The target is a bacterial thiamine-binding protein domain-containing protein.

Target sequence: MVLLEFSMFPLGKGESVSPYVARCLKIIDDSGLDYRLHAMGTVIEGEIAQVLAVLQQCLEELATDCDRIACSAKLDYRKGASGSLSGKVARVEQQLGRSLKKGV

Starting antibody Fv, numbered sequentially along each chain: VH: QVQLVQSGAEVKKPGASVKVSCKASGYEFFFTFLHWVRQAPGQGLEWMGYIMPRLGFTKYAQNFQDRVTMTRDTSISTAYMELSRLRSDDTAVYYCARLAIGYRRMVEPYWGQGTTVTVSS VL: DIVMSQSPSSLSASVGDRVTITCKSSQSLESFFSDRDYLAWYQQKPGKSPKLLIYWASTRASGVPDRFSGSGSGTDFTLTISSLQPEDFATYYCQQLSSTATFGQGTKLEIK

Modelled complex:
Amino acid sequence: MVLLEFSMFPLGKGESVSPYVARCLKIIDDSGLDYRLHAMGTVIEGEIAQVLAVLQQCLEELATDCDRIACSAKLDYRKGASGSLSGKVARVEQQLGRSLKKGV
Amino acid sequence: QVQLVQSGAEVKKPGASVKVSCKASGYEFFFTFLHWVRQAPGQGLEWMGYIMPRLGFTKYAQNFQDRVTMTRDTSISTAYMELSRLRSDDTAVYYCARLAIGYRRMVEPYWGQGTTVTVSS
Amino acid sequence: DIVMSQSPSSLSASVGDRVTITCKSSQSLESFFSDRDYLAWYQQKPGKSPKLLIYWASTRASGVPDRFSGSGSGTDFTLTISSLQPEDFATYYCQQLSSTATFGQGTKLEIK
């Protein structure tokens, strides 16, 4: 299981990127993977192939009408059982820093 | 309205293959994982695998890894499950299902009506 | 693969009885994000597709009577029906949905 944190938005589309972020959020929500929003991006939990497929889908969706797209992504891979909540939450917060704690 | 409509019942001989279709409507087929689950007569639910329609990425249960193939045609929002080298214990109802655990949308799983596959000599 | 072990395999009870069904997973089902567990309970009647009762281990699905409750976390989970009704005689499954969607063997609940 992996945790993927990413932000994705077009360059050169003016000041409002909210419509483009919303298109990516629909893809994430429709995937059925567990996820959380925060001010600096989105955090998704799943298998390696599942989270990378969502990331690819978001990029391809924006590429239909965006010439330049910026994406920052961070992965936290843990071999073995998923869902050890207390240990995983503590490590994720340390690795991803303050962005998850702020929320929106 | 979400709908998953499956192909009709099939009767097969041992050693043959079966391909079941599942046509989706009322949701974003392209972006949503689709699962296959079977149930033999008088038995429990057995997960077979999933497909992610956009990329055709699949994951199969170990018991089916060497006999199952899941595919899709995104142009007609249809998923397929093919099971080869059929045995009599493959007699079951086969379901496609949209099963998800996203924190907002997990609450409503959607199941196809089921496809009965009978394997008899 | 995550193995789901359900107990008992069958159960006889009368209308008005309280029953419990247990489910154990081979791995923890806790999410990375919260105290939420990727565990669901389904009810299935003959000839019908499964109906969702409980998700995230303890949250009742819409329209499910409050006599159904789920509890547990990590690897050990329980479905409780506090006062059986005639319509509750069915087969019950636990299901994990962390990354795959494996099911328990089922518990057939029969009228005594």
């Amino acid at each position: 299981m992996v945790l993927l944190e990413f932000s994705m938005f077009p360059l050169g589309k003016g000041e409002s990127v909210s419509p483009y972020v919303a298109r990516c959020l629909k893809i994430i929500d429709d995937s059925g993977l567990d996820y959380r929003l925060h001010a600096m991006g989105t955090v998704i939990e799943g298998e390696i192939a599942q989270v990378l497929a969502v990331l690819q889908q978001c990029l391809e969706e924006l590429a239909t009408d965006c010439d330049r797209i910026a994406c920052s992504a961070k992965l936290d891979y843990r071999k073995g059982a998923s869902g050890s909540l207390s240990g995983k939450v503590a490590r994720v917060e340390q690795q991803l820093g303050r962005s998850l704690k702020k929320g929106v | 309205q979400v709908q998953l409509v499956q192909s009709g019942a099939e009767v097969k001989k041992p050693g043959a293959s079966v391909k079941v279709s599942c046509k989706a409507s009322g949701y974003e087929f392209f972006f949503t994982f689709l699962h296959w689950v079977r149930q033999a007569p008088g038995q429990g639910l057995e997960w077979m695998g999933y497909i992610m329609p956009r990329l055709g990425f699949t994951k199969y249960a170990q018991n089916f890894q060497d006999r199952v193939t899941m595919t899709r045609d995104t142009s007609i929002s249809t998923a397929y499950m093919e099971l080869s080298r059929l045995r009599s214990d493959d007699t079951a109802v086969y379901y496609c299902a949209r099963l998800a655990i996203g924190y907002r949308r997990m609450v409503e799983p959607y199941w196809g009506q089921g496809t009965t596959v009978t394997v008899s000599s | 693969d995550i193995v789901m072990s359900q107990s008992p395999s069958s159960l006889s009870a009368s209308v008005g009885d309280r029953v419990t069904i247990t489910c154990k997973s081979s791995q923890s089902l806790e999410s990375f994000f919260s105290d939420r567990d990727y565990l669901a309970w389904y009810q299935q009647k003959p000839g019908k597709s499964p109906k969702l009762l409980i998700y995230w281990a303890s949250t009742r699905a819409s329209g499910v009577p409050d006599r159904f409750s789920g509890s547990g976390s990590g690897t050990d989970f329980t479905l409780t029906i506090s006062s059986l009704q005639p319509e509750d005689f069915a087969t019950y499954y636990c299901q994990q949905l962390s990354s795959t969607a494996t099911f328990g063997q089922g518990t057939k609940l029969e009228i005594k």

Every structure and every effect on binding described here comes from computation, not from an experiment.

## Mutant 1: heavy-chain L55Y

Heavy-chain Leu55, in CDR-H2, rests against the target's helical Ala53 and Gln56. Does L55Y compromise recognition of the target?

Result: No, predicted recognition is unaffected, and leucine stays. Tyrosine touches the same pair, but the pose shifts, adding light-chain contacts while heavy-chain Glu28 loses its salt bridge to target Lys26. These changes may cancel out.

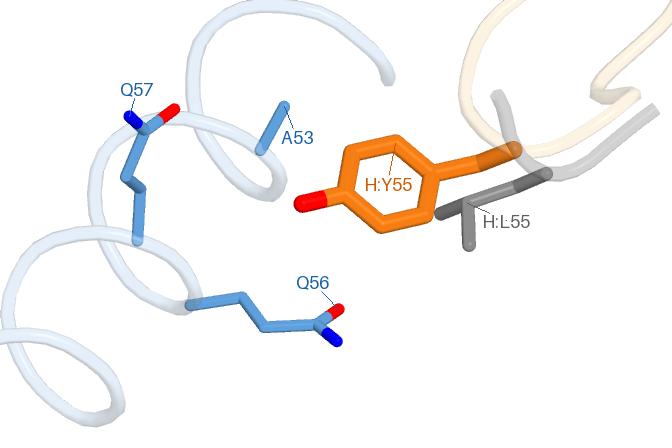
Heavy-chain L55Y beside target Ala53, Gln56 and Gln57 (blue), with the old side chain (gray) overlaid on the pose of the new one (orange). In every panel, a dashed line is a polar contact in that particular model; the description keeps to bonds found in a majority of the models.

## Mutant 2: light-chain E30Y

Light-chain Glu30, in CDR-L1, only grazes target Ser82 and Ser84. Does E30Y improve binding?

Result: No, it is a predicted regression and is dropped. The mutant cannot be placed reliably on the target, so there are no contacts to explain why.

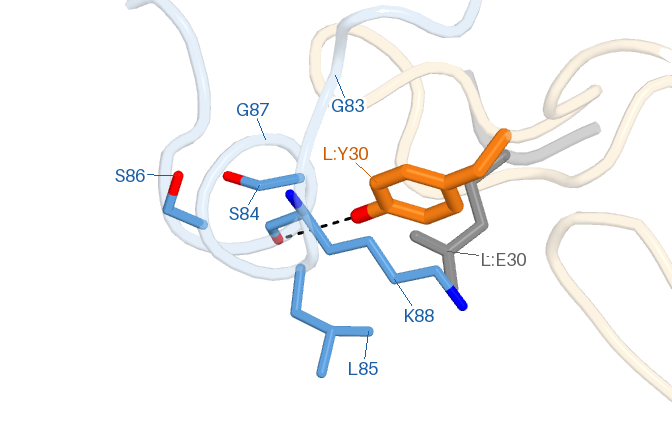
Light-chain E30Y with the target stretch from Gly83 to Lys88.

## Mutant 3: heavy-chain F33S

Heavy-chain Phe33, in CDR-H1, lies against target Ser31 and Gln50. Does F33S hurt or help binding?

Result: It hurts, in the prediction, so phenylalanine stays. No dependable pose emerges. A plausible reason is that serine is too small to cover the surface the ring occupied.

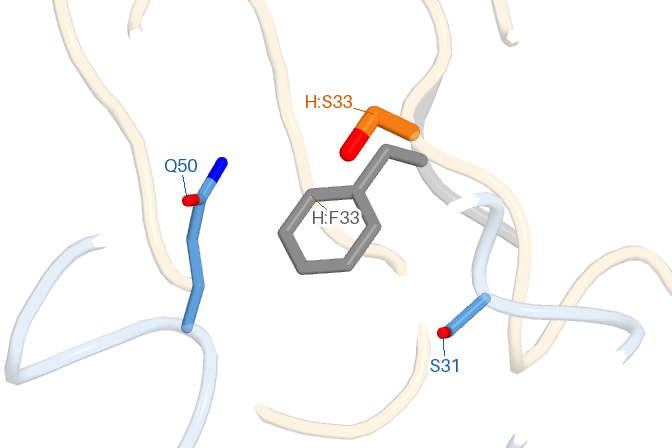
Heavy-chain F33S laid onto the earlier design's pose, with target Ser31 and Gln50.

## Mutant 4: heavy-chain V107T

Heavy-chain Val107, in CDR-H3, has no consistent contact with the target. Does V107T strengthen, weaken or preserve binding?

Result: It strengthens predicted binding and is carried forward. Threonine makes no lasting contact here either, and light-chain Ser99 loses a hydrogen bond to target Glu47, so the contacts do not explain the gain. A polar side chain of similar shape may simply suit the loop.

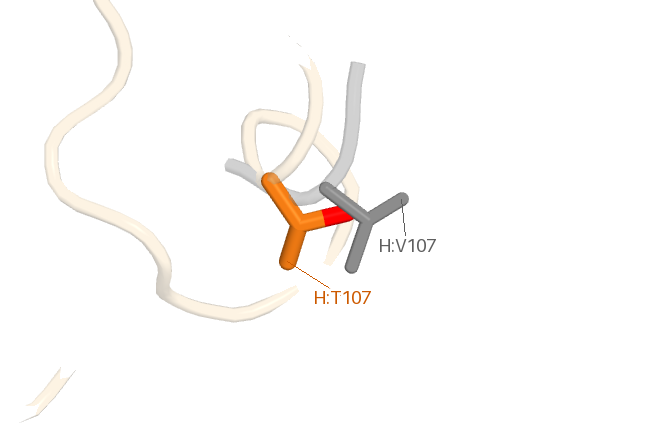
Heavy-chain V107T, with no target residue near enough to draw.

## Mutant 5: light-chain F33L

Light-chain Phe33, in CDR-L1, sits on the target's strand residues Leu3, Arg36 and Val43. Where does F33L land relative to the best design so far?

Result: On par in predicted binding, so it is not kept. In a shifted pose, leucine retains those partners and also reaches target Asp34, Tyr35 and Glu45. This patch seems to accept hydrophobic bulk without needing an aromatic ring.

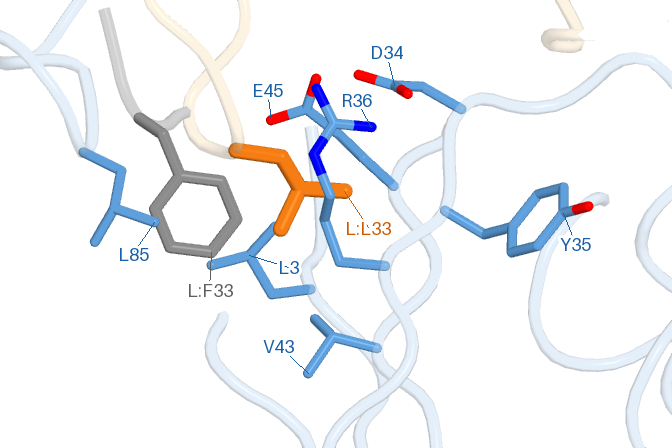
Light-chain F33L with target Leu3, Asp34, Tyr35, Arg36, Val43 and Glu45, the old binder overlaid on the new pose.

## Mutant 6: heavy-chain F57L

Heavy-chain Phe57, in CDR-H2, leans on Ala49 in a target helix. How would binding shift with F57L?

Result: It is predicted to strengthen, and the swap joins V107T. Leucine still meets target Ala49, while light-chain Arg36 gains packing against target Asp34. An alanine offers little surface, so a smaller hydrophobic partner may fit more comfortably.

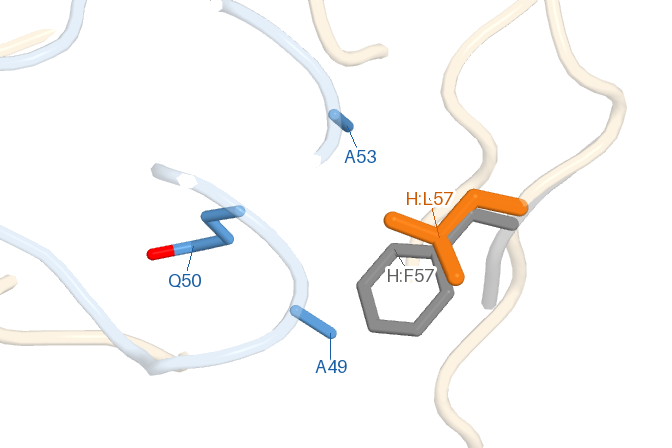
Heavy-chain F57L beside target Ala49, Gln50 and Ala53.

## Mutant 7: heavy-chain L55S

Heavy-chain Leu55 now touches target Ala53, Gln56 and Gln57. Does L55S compromise recognition?

Result: No, modelled recognition is about the same, and leucine stays. Serine only brushes target Ala53 and Gln57, while backbone hydrogen bonds appear elsewhere, to target Ser31 and Ala81. With both tyrosine and serine tolerated, packing at this position probably matters little.

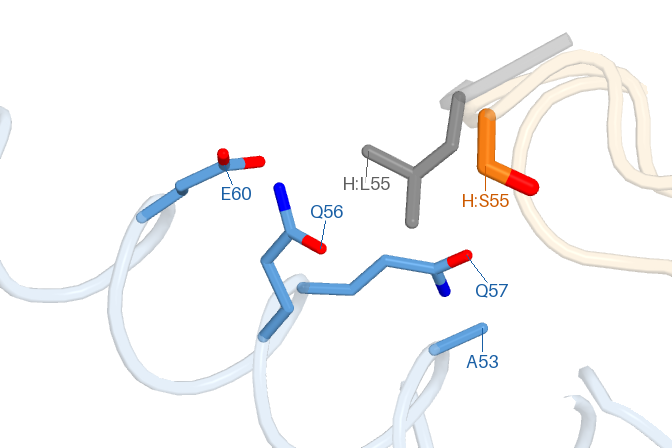
Heavy-chain L55S with target Ala53, Gln56, Gln57 and Glu60.

## Mutant 8: heavy-chain M106S

Heavy-chain Met106, in CDR-H3, has no stable partner on the target. Is M106S an improvement?

Result: Yes, a predicted improvement, and it is kept. Serine itself only skims target Asp29, but heavy-chain Arg104 gains a salt bridge to that residue, and heavy-chain Ile101 settles against target Leu33 and Asp34. Light-chain Ser99 loses contacts with target Glu47 and Gln50. Removing the long methionine may let the neighboring residues sit better.

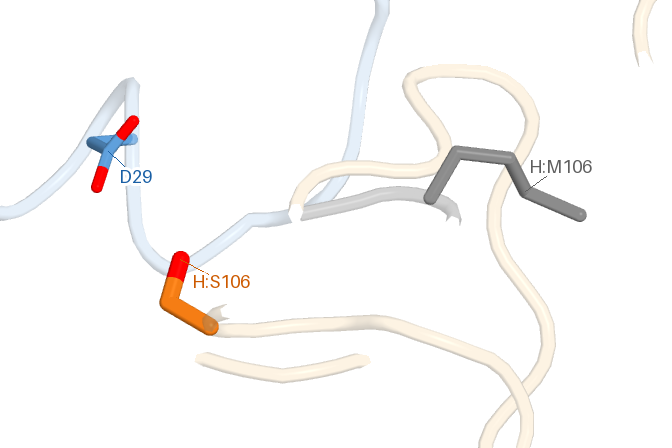
Heavy-chain M106S near target Asp29, the old binder overlaid on the new pose.

## Mutant 9: heavy-chain F30K

Heavy-chain Phe30, in CDR-H1, makes only glancing contact with target Gln57. Does F30K hurt or help?

Result: It helps predicted binding and is carried forward. Lysine is just as peripheral, and the light chain loses some packing on target Val2 and Asp34. The contacts offer no explanation, though lysine generally suits a solvent-facing edge better than phenylalanine does.

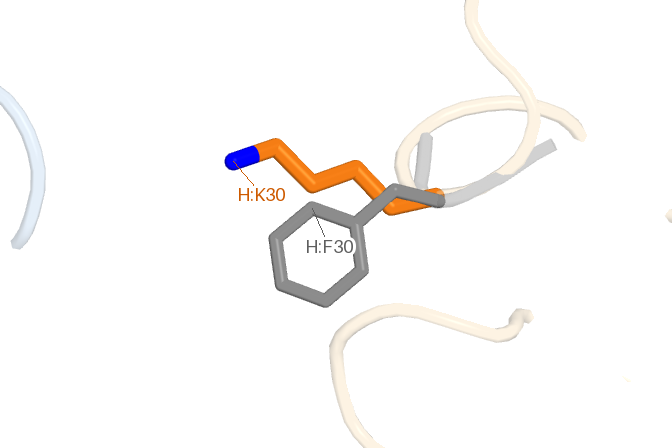
Heavy-chain F30K, with no target residue close enough to show.

## Mutant 10: heavy-chain M52N

Heavy-chain Met52, in CDR-H2, presses against target Gln57. Is M52N expected to strengthen, weaken or preserve binding?

Result: It weakens binding, by this prediction, so methionine stays. Asparagine hardly reaches target Gln57, and new contacts from light-chain Phe32 to target Met1 and Val2 do not compensate. The position probably needs methionine's length and nonpolar surface.

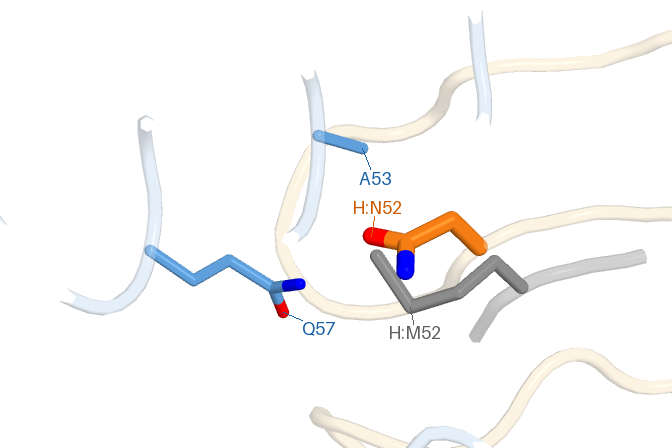
Heavy-chain M52N beside target Ala53 and Gln57.

## Mutant 11: light-chain F33Y

Light-chain Phe33 still covers target Leu3, Arg36 and Val43. Where does F33Y land against the best design so far?

Result: On par, as computed, and it is not adopted. Tyrosine covers the same residues, although heavy-chain Tyr50 loses its packing on target Gln50. The added hydroxyl appears to be tolerated without contributing anything.

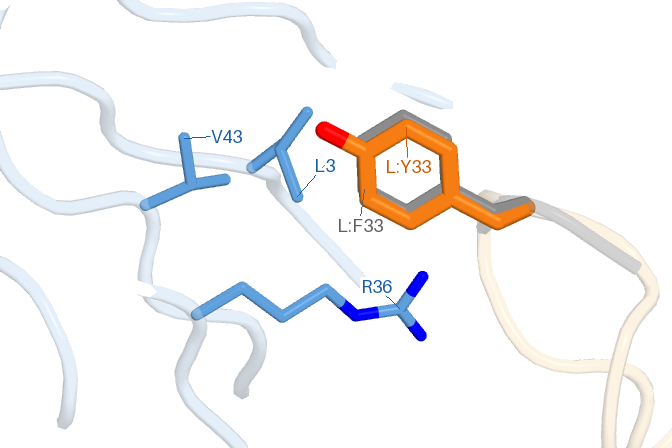
Light-chain F33Y with target Leu3, Arg36 and Val43.

## Mutant 12: heavy-chain R54L

Heavy-chain Arg54, in CDR-H2, lies along target Gln57 and forms a salt bridge with target Glu60. How would binding shift with R54L?

Result: It is predicted to weaken, so arginine stays. Leucine preserves the packing but cannot pair with the glutamate, making the lost salt bridge the likely cause.

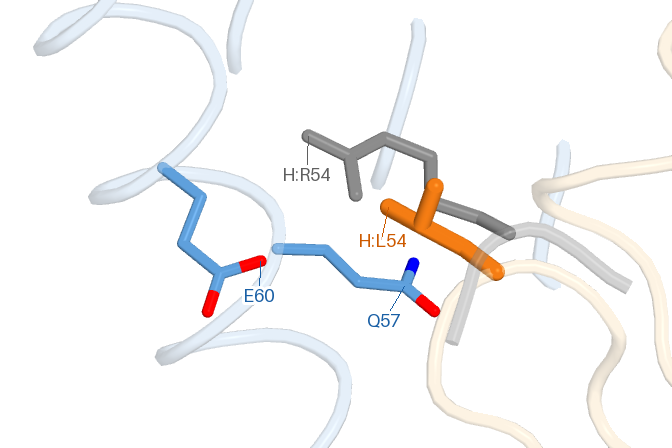
Heavy-chain R54L beside target Gln57 and Glu60.

## Mutant 13: light-chain F33P

The ring of light-chain Phe33 rests on target Leu3, Arg36 and Val43. Does F33P compromise recognition?

Result: Yes, predicted recognition is compromised, and the swap is dropped. Proline leaves target Leu3 and Val43 for Asp34, Tyr35 and Glu45, with a backbone hydrogen bond to target Arg36. Neighboring light-chain Phe32 loses target Asp76 and Arg78. Leucine and tyrosine both kept the hydrophobic patch covered, so exposing it, or constraining the loop's backbone, may outweigh the new hydrogen bonds to target Asp34.

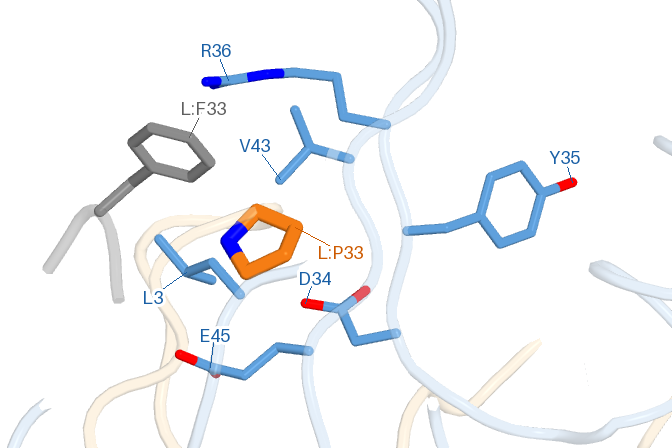
Light-chain F33P with target Leu3, Asp34, Tyr35, Arg36, Val43 and Glu45, the old binder overlaid on the new pose.

## Mutant 14: light-chain F32S

Light-chain Phe32, in CDR-L1, contacts target Leu3, Glu45, Asp76 and Arg78, with a backbone hydrogen bond to that glutamate. Is F32S an improvement?

Result: No, predicted binding is neither better nor worse, and phenylalanine stays. Serine keeps target Leu3 and the backbone bond, adding hydrogen bonds to target Glu45 and the backbone of target Leu85. Polar contacts may be making up for the lost packing.

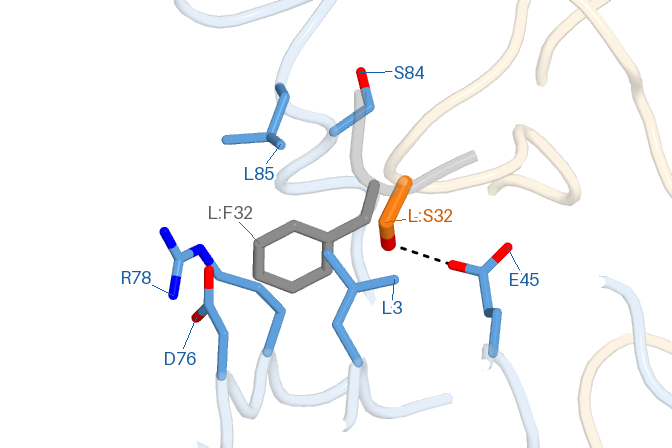
Light-chain F32S with target Leu3, Glu45, Asp76, Arg78, Ser84 and Leu85.

## Mutant 15: heavy-chain L57W

Heavy-chain Leu57 sits against target Ala49. Does L57W hurt or help?

Result: It hurts modelled binding, so leucine stays. Tryptophan lies farther along the target helix, on Leu52, Ala53 and Gln56, and CDR-H3 loses hydrogen bonds to target Gly32 and Asp29. Since leucine outranks both phenylalanine and tryptophan, extra bulk here probably disturbs the wider fit.

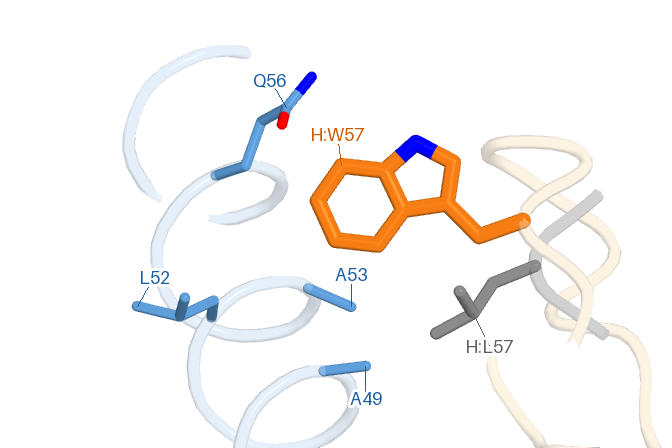
Heavy-chain L57W beside target Ala49, Leu52, Ala53 and Gln56.

## Mutant 16: light-chain S98G

Light-chain Ser98, in CDR-L3, lightly touches target Met1 and Glu47. Does S98G strengthen, weaken or preserve binding?

Result: It preserves predicted binding and is not kept. Glycine grazes the same residues plus target Gln50, while the heavy chain loses packing on that glutamine and a backbone bond to target Gly32. The serine side chain seems dispensable.

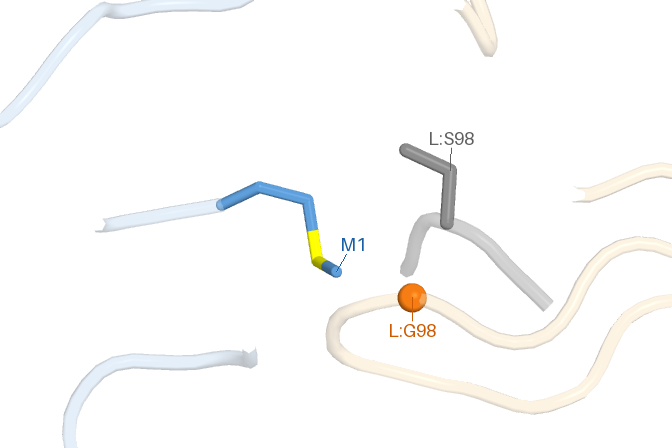
Light-chain S98G near target Met1.

## Mutant 17: light-chain W56S

Light-chain Trp56, in CDR-L2, just reaches target Asp34. Where does W56S land relative to the best design so far?

Result: On par in the prediction, so tryptophan stays. Serine has no persistent target contact, and packing elsewhere is both gained and lost. Despite its size, the tryptophan apparently adds little to the interface.

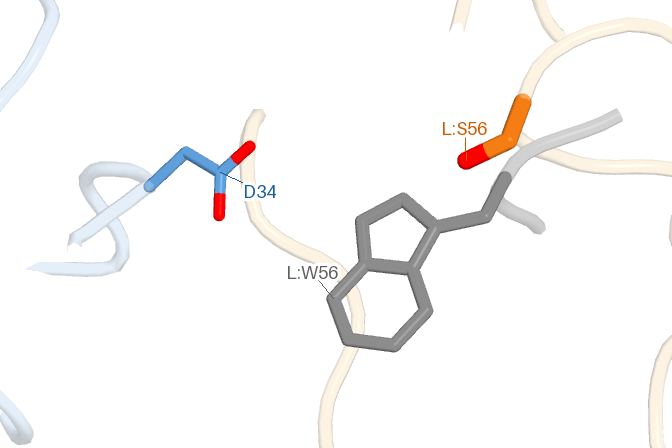
Light-chain W56S near target Asp34.

## The best design and what the target wants

The top-ranked design carries heavy-chain F30K+F57L+M106S+V107T. Its predicted binding is far better than the starting design's, and its interface is modelled with confidence.

Final sequence: VH: QVQLVQSGAEVKKPGASVKVSCKASGYEFKFTFLHWVRQAPGQGLEWMGYIMPRLGLTKYAQNFQDRVTMTRDTSISTAYMELSRLRSDDTAVYYCARLAIGYRRSTEPYWGQGTTVTVSS VL: DIVMSQSPSSLSASVGDRVTITCKSSQSLESFFSDRDYLAWYQQKPGKSPKLLIYWASTRASGVPDRFSGSGSGTDFTLTISSLQPEDFATYYCQQLSSTATFGQGTKLEIK

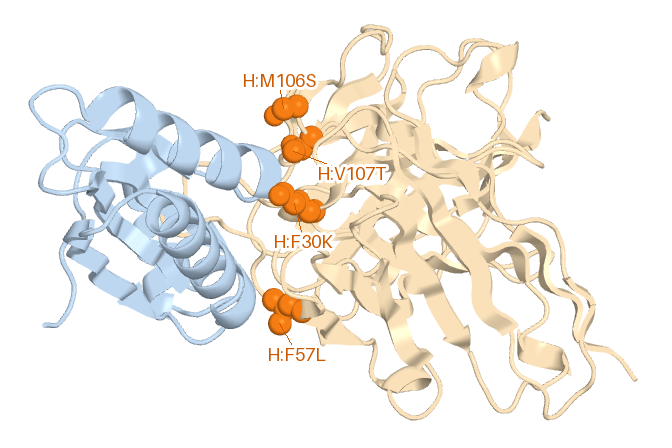
The whole final complex, with the target pale blue, the binder pale orange and the side chains that differ from the start as orange spheres.

Along the target helix from Ala49 to Glu60, the predictions favor an aromatic ring at heavy-chain 33, a long nonpolar side chain at heavy-chain 52, a positive charge at heavy-chain 54 and a modestly sized hydrophobic residue at heavy-chain 57.

In CDR-H3, they favor small polar residues at heavy-chain 106 and 107. In the final model, heavy-chain Ser106 and Arg104 both bond to target Asp29, heavy-chain Thr107 rests on target Asp30 and Gly32, and the loop's backbone hydrogen-bonds to that glycine. At the edge, lysine is preferred to phenylalanine at heavy-chain 30.

Over the target's Leu3 and Val43, they favor a substantial hydrophobic side chain at light-chain 33, where phenylalanine, leucine and tyrosine perform alike. Heavy-chain 55 and light-chain 32, 56 and 98 tolerate the swaps tried.

The choices to avoid, by these predictions, are serine at heavy-chain 33, asparagine at heavy-chain 52, loss of the charge at heavy-chain 54, bulky rings at heavy-chain 57, tyrosine at light-chain 30 and proline at light-chain 33.